A phenylalanine near the C-terminus of large ribosomal subunit protein uL23 stood out in the site considered here, because several hydrophobic side chains of a 93-residue minibinder gathered around its ring. All structures and binding effects described below were predicted by computation, and none is an experimental finding.

The target sequence was: MEIIIKPVLTEKMTALTDKQRKVAFIVAKEANKIEIKKAVEAMYGVNVLAVNTQRYQGTAKSRYTKAGVISGRTNSFKKAIVTLAEGDSIDFFSNI

The starting binder sequence was: SSKLIYAYNLILYVYEFLEFAKENDLEEEVKKKAYKFLAKAYGLLEELKEEYEKEEEEEEVERIFEFLEEVIEEFFDFAFKLLREIRRRKAAQ

Structure prediction before any mutation:
């Protein structure tokens, strides 16, 4: 099971990274905090001090097509905010 | 402004991915897709710069910025799916 799906890099989260050593990820919905901590530490070689998770419902979306309006909702997801030890940082594209 | 700096930093992530793709001899289609994301991001950055020069249209600046965030989100979805595939192949060796 892939636990770490992708980073969240909104303007708000980028500020948290710069100020507080916090990095956000979209994670598997069934993953718990212990699994997320281990996955991040193993993947990036960092020490994770804390994990906070939130479940998001998704955002309603509409788009226009020639057949009419299609309404729906974006996928629900789980967001994890990990707090790194001092001196640690994450390089998303380092040597794999 | 902070939004311009943020937009530029996101573009740098795409460049870092391109360097990674070159270093690992990834398929040409992967690099072409990354170049498409780069072109979209630069286009939106230029639009954002033009809106800041106009003094108004705070709503337009926010709309362009949200679209930029969507493009970068799509980029990271693509990039991380590829990274997971590469990791799986290496683990199987």
């Amino acid at each position: 099971m892939e636990i770490i799906i992708k980073p969240v890099l909104t303007e708000k989260m980028t500020a948290l990274t710069d100020k507080q050593r916090k990095v956000a990820f979209i994670v598997a919905k069934e993953a718990n905090k212990i699994e997320i901590k281990k996955a991040v530490e193993a993947m990036y070689g960092v020490n994770v001090l804390a994990v906070n998770t939130q479940r998001y419902q998704g955002t309603a979306k509409s788009r226009y097509t020639k057949a009419g309006v299609i309404s729906g909702r974006t996928n629900s997801f789980k967001k994890a905010i990990v707090t790194l030890a001092e001196g640690d940082s994450i390089d998303f594209f380092s040597n794999i | 402004s902070s939004k311009l700096i943020y937009a530029y930093n996101l573009i740098l992530y795409v460049y870092e991915f391109l360097e990674f793709a070159k270093e690992n001899d990834l398929e040409e289609e992967v690099k072409k897709k990354a170049y498409k994301f780069l072109a979209k991001a630069y286009g939106l950055l230029e639009e954002l710069k033009e809106e800041y020069e106009k003094e108004e249209e705070e709503e337009e600046v926010e709309r362009i910025f949200e679209f930029l965030e969507e493009v970068i989100e799509e980029f990271f979805d693509f990039a991380f799916k590829l990274l997971r595939e590469i990791r799986r192949r290496k683990a199987a060796q």

That ring, target Phe93, formed a hydrophobic patch with Pro7, Leu9, Phe92 and Ile96, flanked by the charged Lys6 and Glu11. The binder met this surface with helices 1 and 3. Each step edited the best binder so far, called the baseline, and was judged against it.

Step 1 made the edit Tyr13Trp in helix 1, where the tyrosine rested against target Leu9, Phe92 and Phe93. Versus the baseline, the variant was predicted to bind worse and was set aside. It could not be placed reliably on the target, so its contacts were unknown; the larger indole may not have fitted.

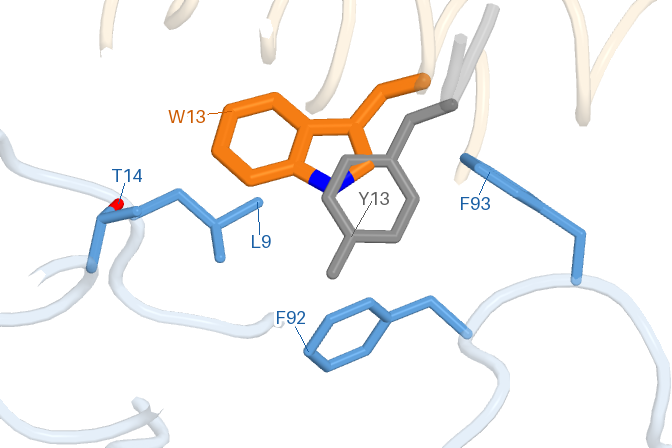
Tyr13Trp is shown near target Leu9, Phe92 and Phe93, with the old side chain gray, the new one orange and target residues blue. Here and below, any dashes link polar atoms that lie close in one sampled model; some don't hold up in repeat predictions, and the text doesn't count them.

Step 2 combined Tyr6Leu + Phe76Met. Binder Tyr6, in helix 1, hydrogen-bonded to the backbone of target Leu9 and touched Leu9, Thr10, Glu11 and Thr14; binder Phe76, in helix 3, covered target Pro7, Leu9 and Phe93. With both edits in place, the target was engaged about as well as by the baseline in the prediction, and neither was kept. The leucine reached only target Glu11, and binder Ser2 lost its hydrogen bond to that residue. The methionine retained all three partners, suggesting that a flexible hydrophobic chain could stand in for the ring.

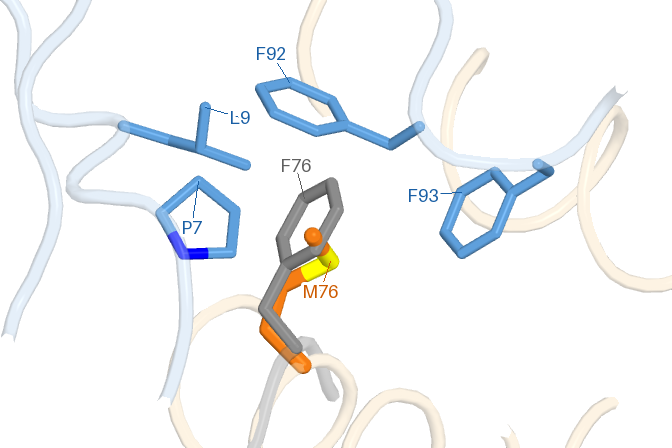
Phe76Met is shown with target Pro7, Leu9, Phe92 and Phe93.

Step 3, Phe80Val, replaced a helix 3 ring that lay across target Ile5, Lys6, Pro7 and Phe92. The variant showed a loss of predicted affinity and was dropped. No dependable bound structure emerged, but a short, branched valine probably could not span the same surface.

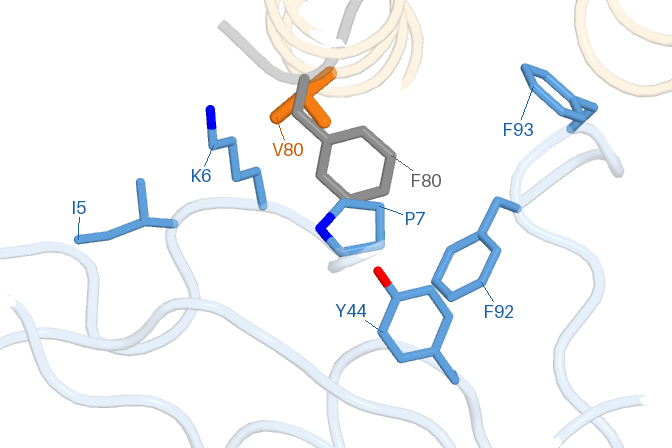
Phe80Val is shown with target Ile5, Lys6, Pro7 and Phe92.

Step 4 applied Phe75Trp + Phe76Val to helix 3. Both original rings touched target Phe93, and the second also met Pro7 and Leu9. Versus the baseline, the pair was predicted to bind worse and was discarded. The modelled complex was uncertain, and crowding by tryptophan could not be separated from lost packing with valine as a possible cause.

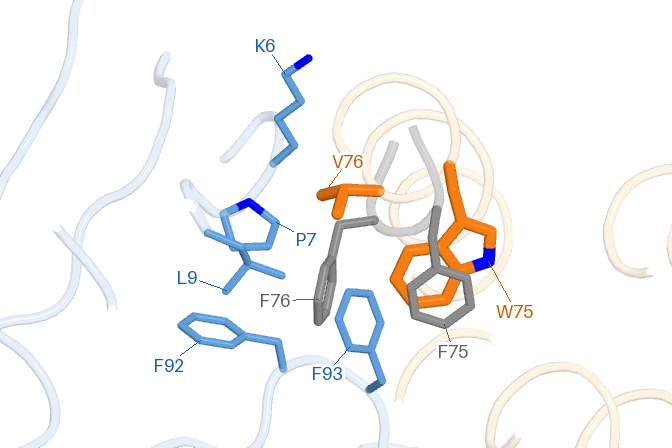
Phe75Trp + Phe76Val is shown with target Pro7, Leu9, Phe92 and Phe93.

Step 5, Glu73Asp, shortened a helix 3 side chain that formed a salt bridge with target Lys6. With aspartate in place, the target was predicted to be engaged far better, and this design became the baseline. The salt bridge persisted and binder Phe76 gained contact with target Phe92, while binder Ser2 lost its hydrogen bond and binder Tyr6 its packing against target Leu9. The shorter acid may have held the lysine with less flexibility, although the contacts alone did not explain so large a gain.

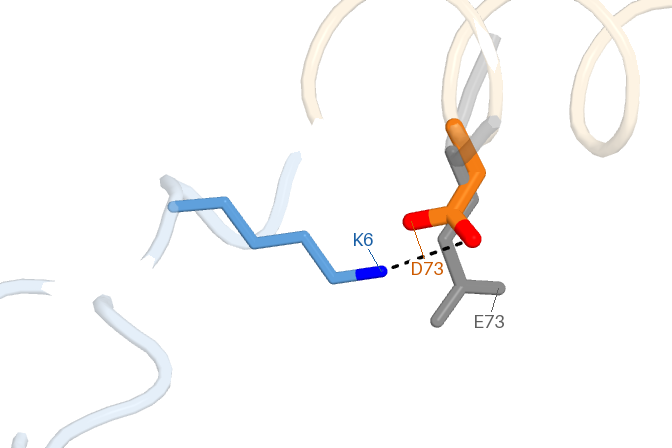
Glu73Asp is shown beside target Lys6.

Step 6 introduced Ala79Tyr in helix 3, where the alanine only grazed target Phe93. Predicted affinity fell, so alanine stayed. The tyrosine lay against target Phe92 and Phe93 and hydrogen-bonded to the Phe92 backbone. However, binder Leu83 lost contact with target Phe93, and binder Glu69 lost its hydrogen bond to the target Glu11 backbone. The added bulk plausibly made its own contacts at the expense of existing ones.

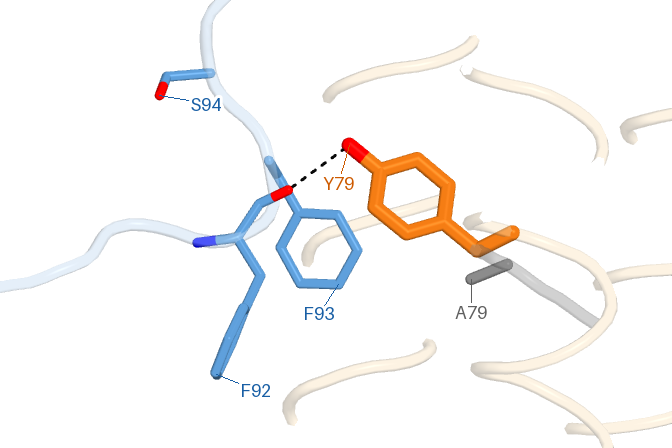
Ala79Tyr is shown with target Phe92, Phe93 and Ser94.

Step 7 paired Phe80Asn + Arg88Lys in helix 3. The phenylalanine covered target Ile5, Lys6, Pro7 and Phe92, whereas the arginine had no lasting partner on the target. Versus the baseline, computed binding was far worse, and both edits were rejected. No trustworthy arrangement was obtained. A small polar amide replacing a well-packed ring was the likelier cause, in keeping with step 3, though neither edit was tested alone.

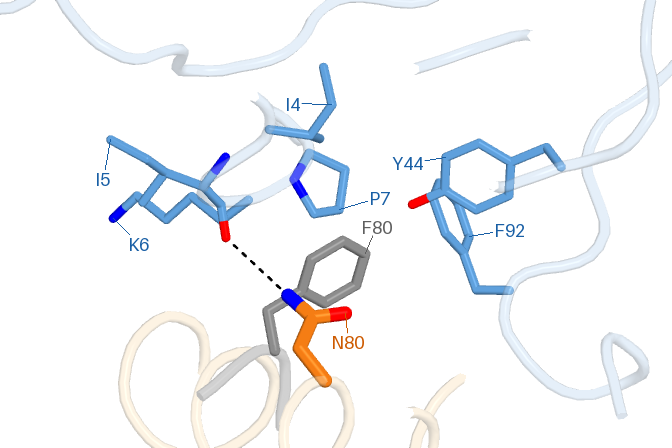
Phe80Asn is shown with target Ile5, Lys6, Pro7 and Phe92.

Step 8 made Asn9Arg + Ile72Ala, in helices 1 and 3 respectively, where neither original residue touched the target consistently. With these edits in place, the model engaged the target better than the baseline did, and both were carried forward. The arginine leaned on target Leu9, while the alanine made no regular contact. Binder Ser2 and Lys3 gained contacts with target Glu11, although two hydrogen bonds to its backbone were lost. Either the longer reach of arginine or the room left by alanine could have helped.

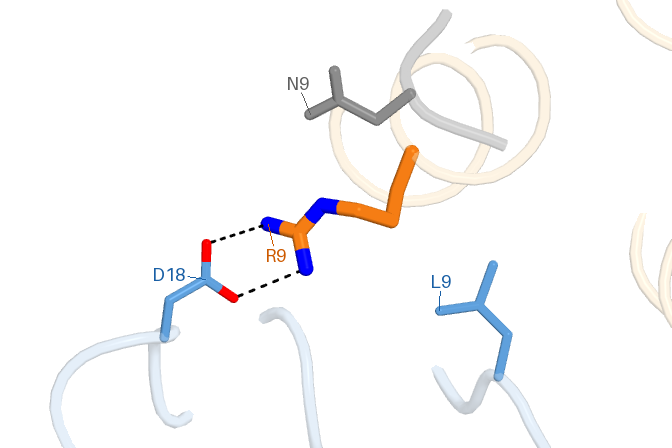
Asn9Arg is shown with target Leu9 and Asp18.

Step 9 tested Lys22Glu + Phe76Met. The lysine, in helix 1, had no persistent target contact, and the phenylalanine now touched target Pro7, Phe92 and Phe93. The variant lost predicted affinity and was not kept. The methionine held those three contacts and added target Leu9, while the glutamate found no partner. The contacts thus offered little explanation, and a longer-range effect of the charge reversal remained possible.

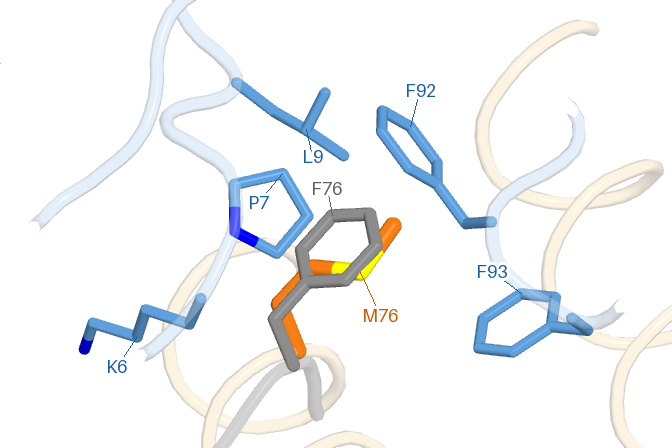
Phe76Met is shown among target Lys6, Pro7, Leu9, Phe92 and Phe93.

Step 10, Phe20Met, altered a helix 1 residue that by then touched only target Phe93. Versus the baseline, the variant was predicted to bind better, and the edit was adopted. Methionine reached both Phe93 and Ile96 of the target, although binder Tyr13 lost contact with the former. A flexible chain probably followed this edge of the patch more closely than a rigid ring.

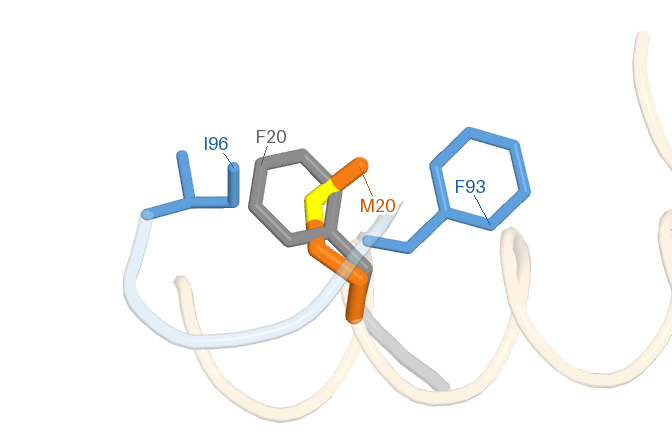
Phe20Met is shown with target Phe93 and Ile96.

Step 11 placed Leu83Tyr in helix 3, where leucine sat against target Phe93 and Ile96. With tyrosine in place, modelled engagement was worse than the baseline's, so leucine remained. The ring kept both partners, added target Met43, Tyr44, Phe92 and Ser94, and hydrogen-bonded to the Ser94 backbone. Meanwhile, binder Arg84 and Lys90 lost their hydrogen bonds to the target backbone at Ile5 and Ile96. As in step 6, a larger residue appeared to disturb more than it contributed.

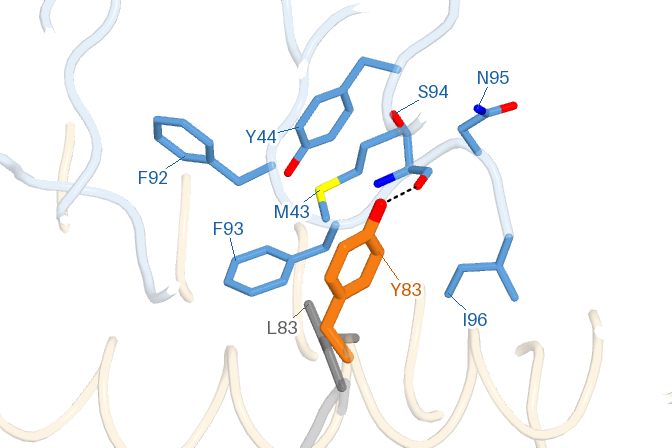
Leu83Tyr is shown with target Met43, Tyr44, Phe92, Phe93, Ser94 and Ile96.

Step 12 combined Ser2Ile + Phe65Val. The serine in helix 1 and the phenylalanine in helix 3 both touched target Glu11, the serine also through a hydrogen bond. The variant gained predicted affinity and became the baseline. Isoleucine packed against target Glu11 and Ala15, while valine only brushed Glu11. Binder Leu10 and Glu69 picked up contacts with target Leu9 and Thr10 respectively, and binder Arg9 left target Leu9. Broader nonpolar packing may have outweighed the lost hydrogen bond, but the credit belonged to the pair.

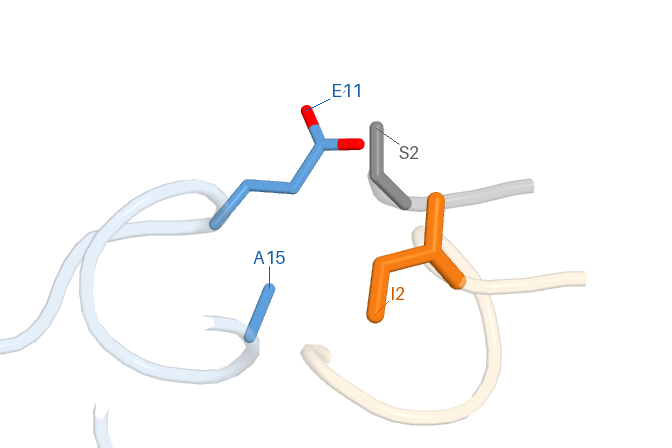
Ser2Ile is shown with target Glu11 and Ala15.

Step 13 made Glu23Lys + Asp77Glu. Binder Glu23, in helix 1, lacked a regular target partner, and binder Asp77, in helix 3, formed a salt bridge with target Lys6. Versus the baseline, the variant was expected to bind about equally well, and it was not adopted. The new lysine made no lasting contact and the glutamate preserved the bridge, suggesting that either acid served at position 77.

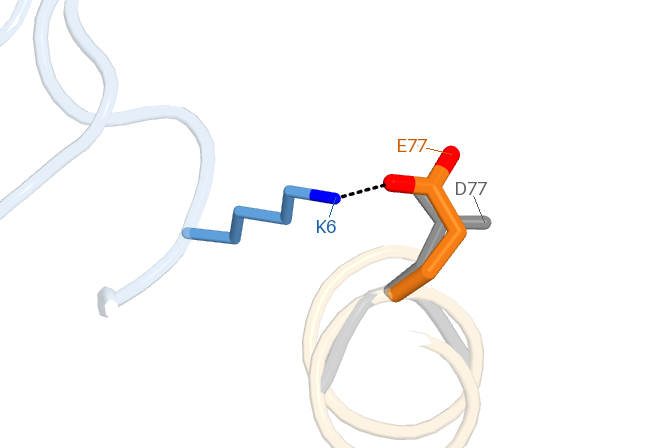
Asp77Glu is shown beside target Lys6.

Step 14 tested Phe76Met alone, with the ring now touching target Pro7, Leu9, Phe92 and Phe93. With methionine in place, predicted engagement roughly matched the baseline, which stood. Methionine kept every partner except target Leu9, which also lost contact with binder Leu10. This tolerance cast suspicion on Lys22Glu in step 9, although the baseline had changed in between.

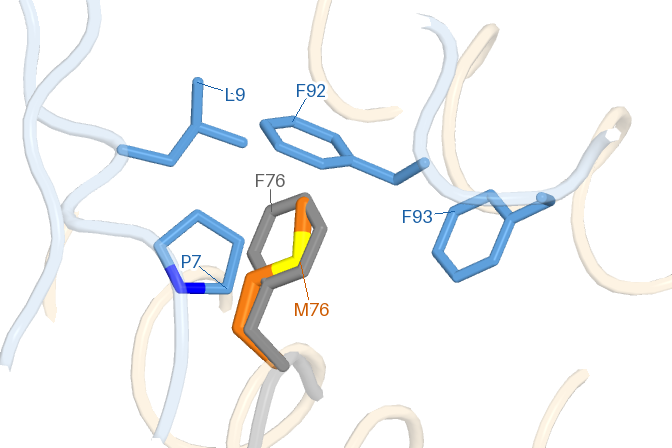
Phe76Met is shown against target Pro7, Leu9, Phe92 and Phe93.

Step 15 applied Arg9Val + Phe17Met to helix 1. The arginine by now lay on target Thr14 and formed a salt bridge with target Asp18, while the phenylalanine touched target Phe93. The variant suffered a large loss of predicted affinity and was discarded. Its position on the target could not be established. Valine could not supply a salt bridge and methionine removed an aromatic ring, so either edit or both may have been responsible.

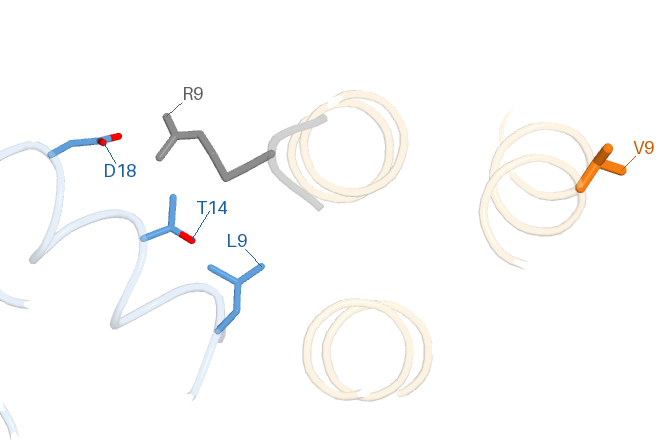
Arg9Val, laid onto the earlier design's pose, is shown with target Leu9, Thr14 and Asp18.

Step 16, Phe80Tyr, added a hydroxyl to the ring resting on target Lys6, Pro7 and Phe92. Versus the baseline, computed binding was about equal, and phenylalanine was retained. Tyrosine kept those contacts and hydrogen-bonded to target Tyr44 and the Phe92 backbone, but binder Ala79 and Leu83 lost touch with target Phe93. Set beside the valine and asparagine variants, this suggested that the ring mattered and the extra hydrogen bonds brought no net benefit.

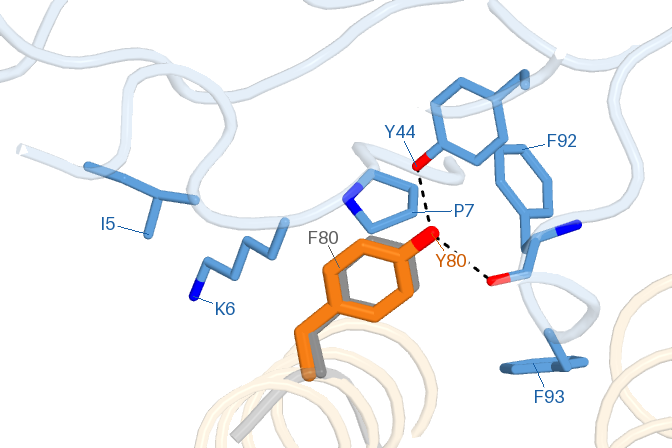
Phe80Tyr is shown with target Lys6, Pro7, Tyr44 and Phe92.

Step 17, Glu16Val, replaced a helix 1 glutamate that lay near target Asp91. Predicted affinity stayed about level, and the edit was not kept. Valine removed the pairing of like charges and touched target Phe93. The repulsion may have been weak to begin with, or the poor helix-forming tendency of valine may have offset the relief.

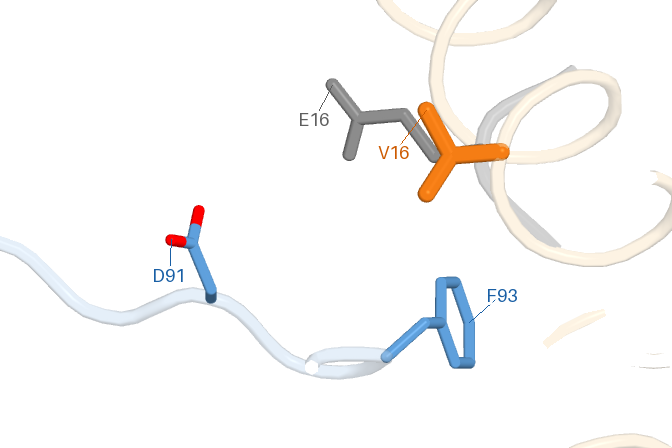
Glu16Val is shown with target Asp91 and Phe93.

The best design was therefore the baseline reached in step 12, carrying Ser2Ile + Asn9Arg + Phe20Met + Phe65Val + Ile72Ala + Glu73Asp. It was predicted to bind far better than the start, with a confidently modelled interface.

Its sequence was: SIKLIYAYRLILYVYEFLEMAKENDLEEEVKKKAYKFLAKAYGLLEELKEEYEKEEEEEEVERIVEFLEEVADEFFDFAFKLLREIRRRKAAQ

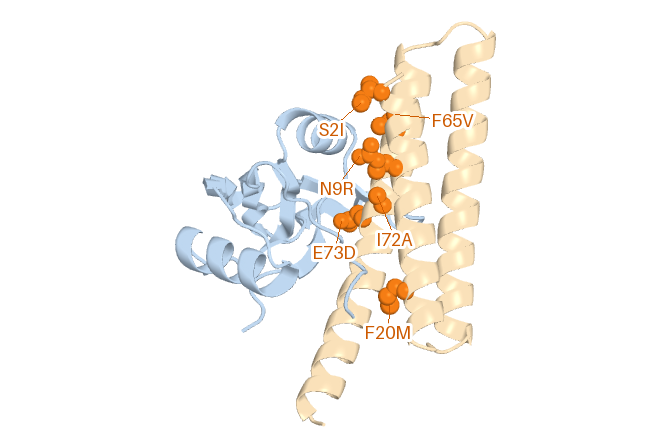
The whole final complex is shown with the target pale blue, the binder pale orange and the side chains that differ from the start as orange spheres.

The predictions favored a binder that covered the hydrophobic patch around target Phe93 without overfilling it. On helix 3, that meant an aromatic ring at position 80, phenylalanine or methionine at 76, and Phe75, Ala79 and Leu83 retained. On helix 1, it meant Tyr13 and Phe17 beside a flexible methionine at 20. Around this core, the favored design met target Lys6 with aspartate at 73 and an acid at 77. It also offered arginine at 9 to target Asp18 and isoleucine at 2 to target Glu11 and Ala15, each adopted together with a smaller residue, at 72 and 65 respectively. The predictions disfavored small side chains at 80, added bulk at 13, 79 and 83, and the paired replacements tried at 75 and 76, at 22 and 76, and at 9 and 17.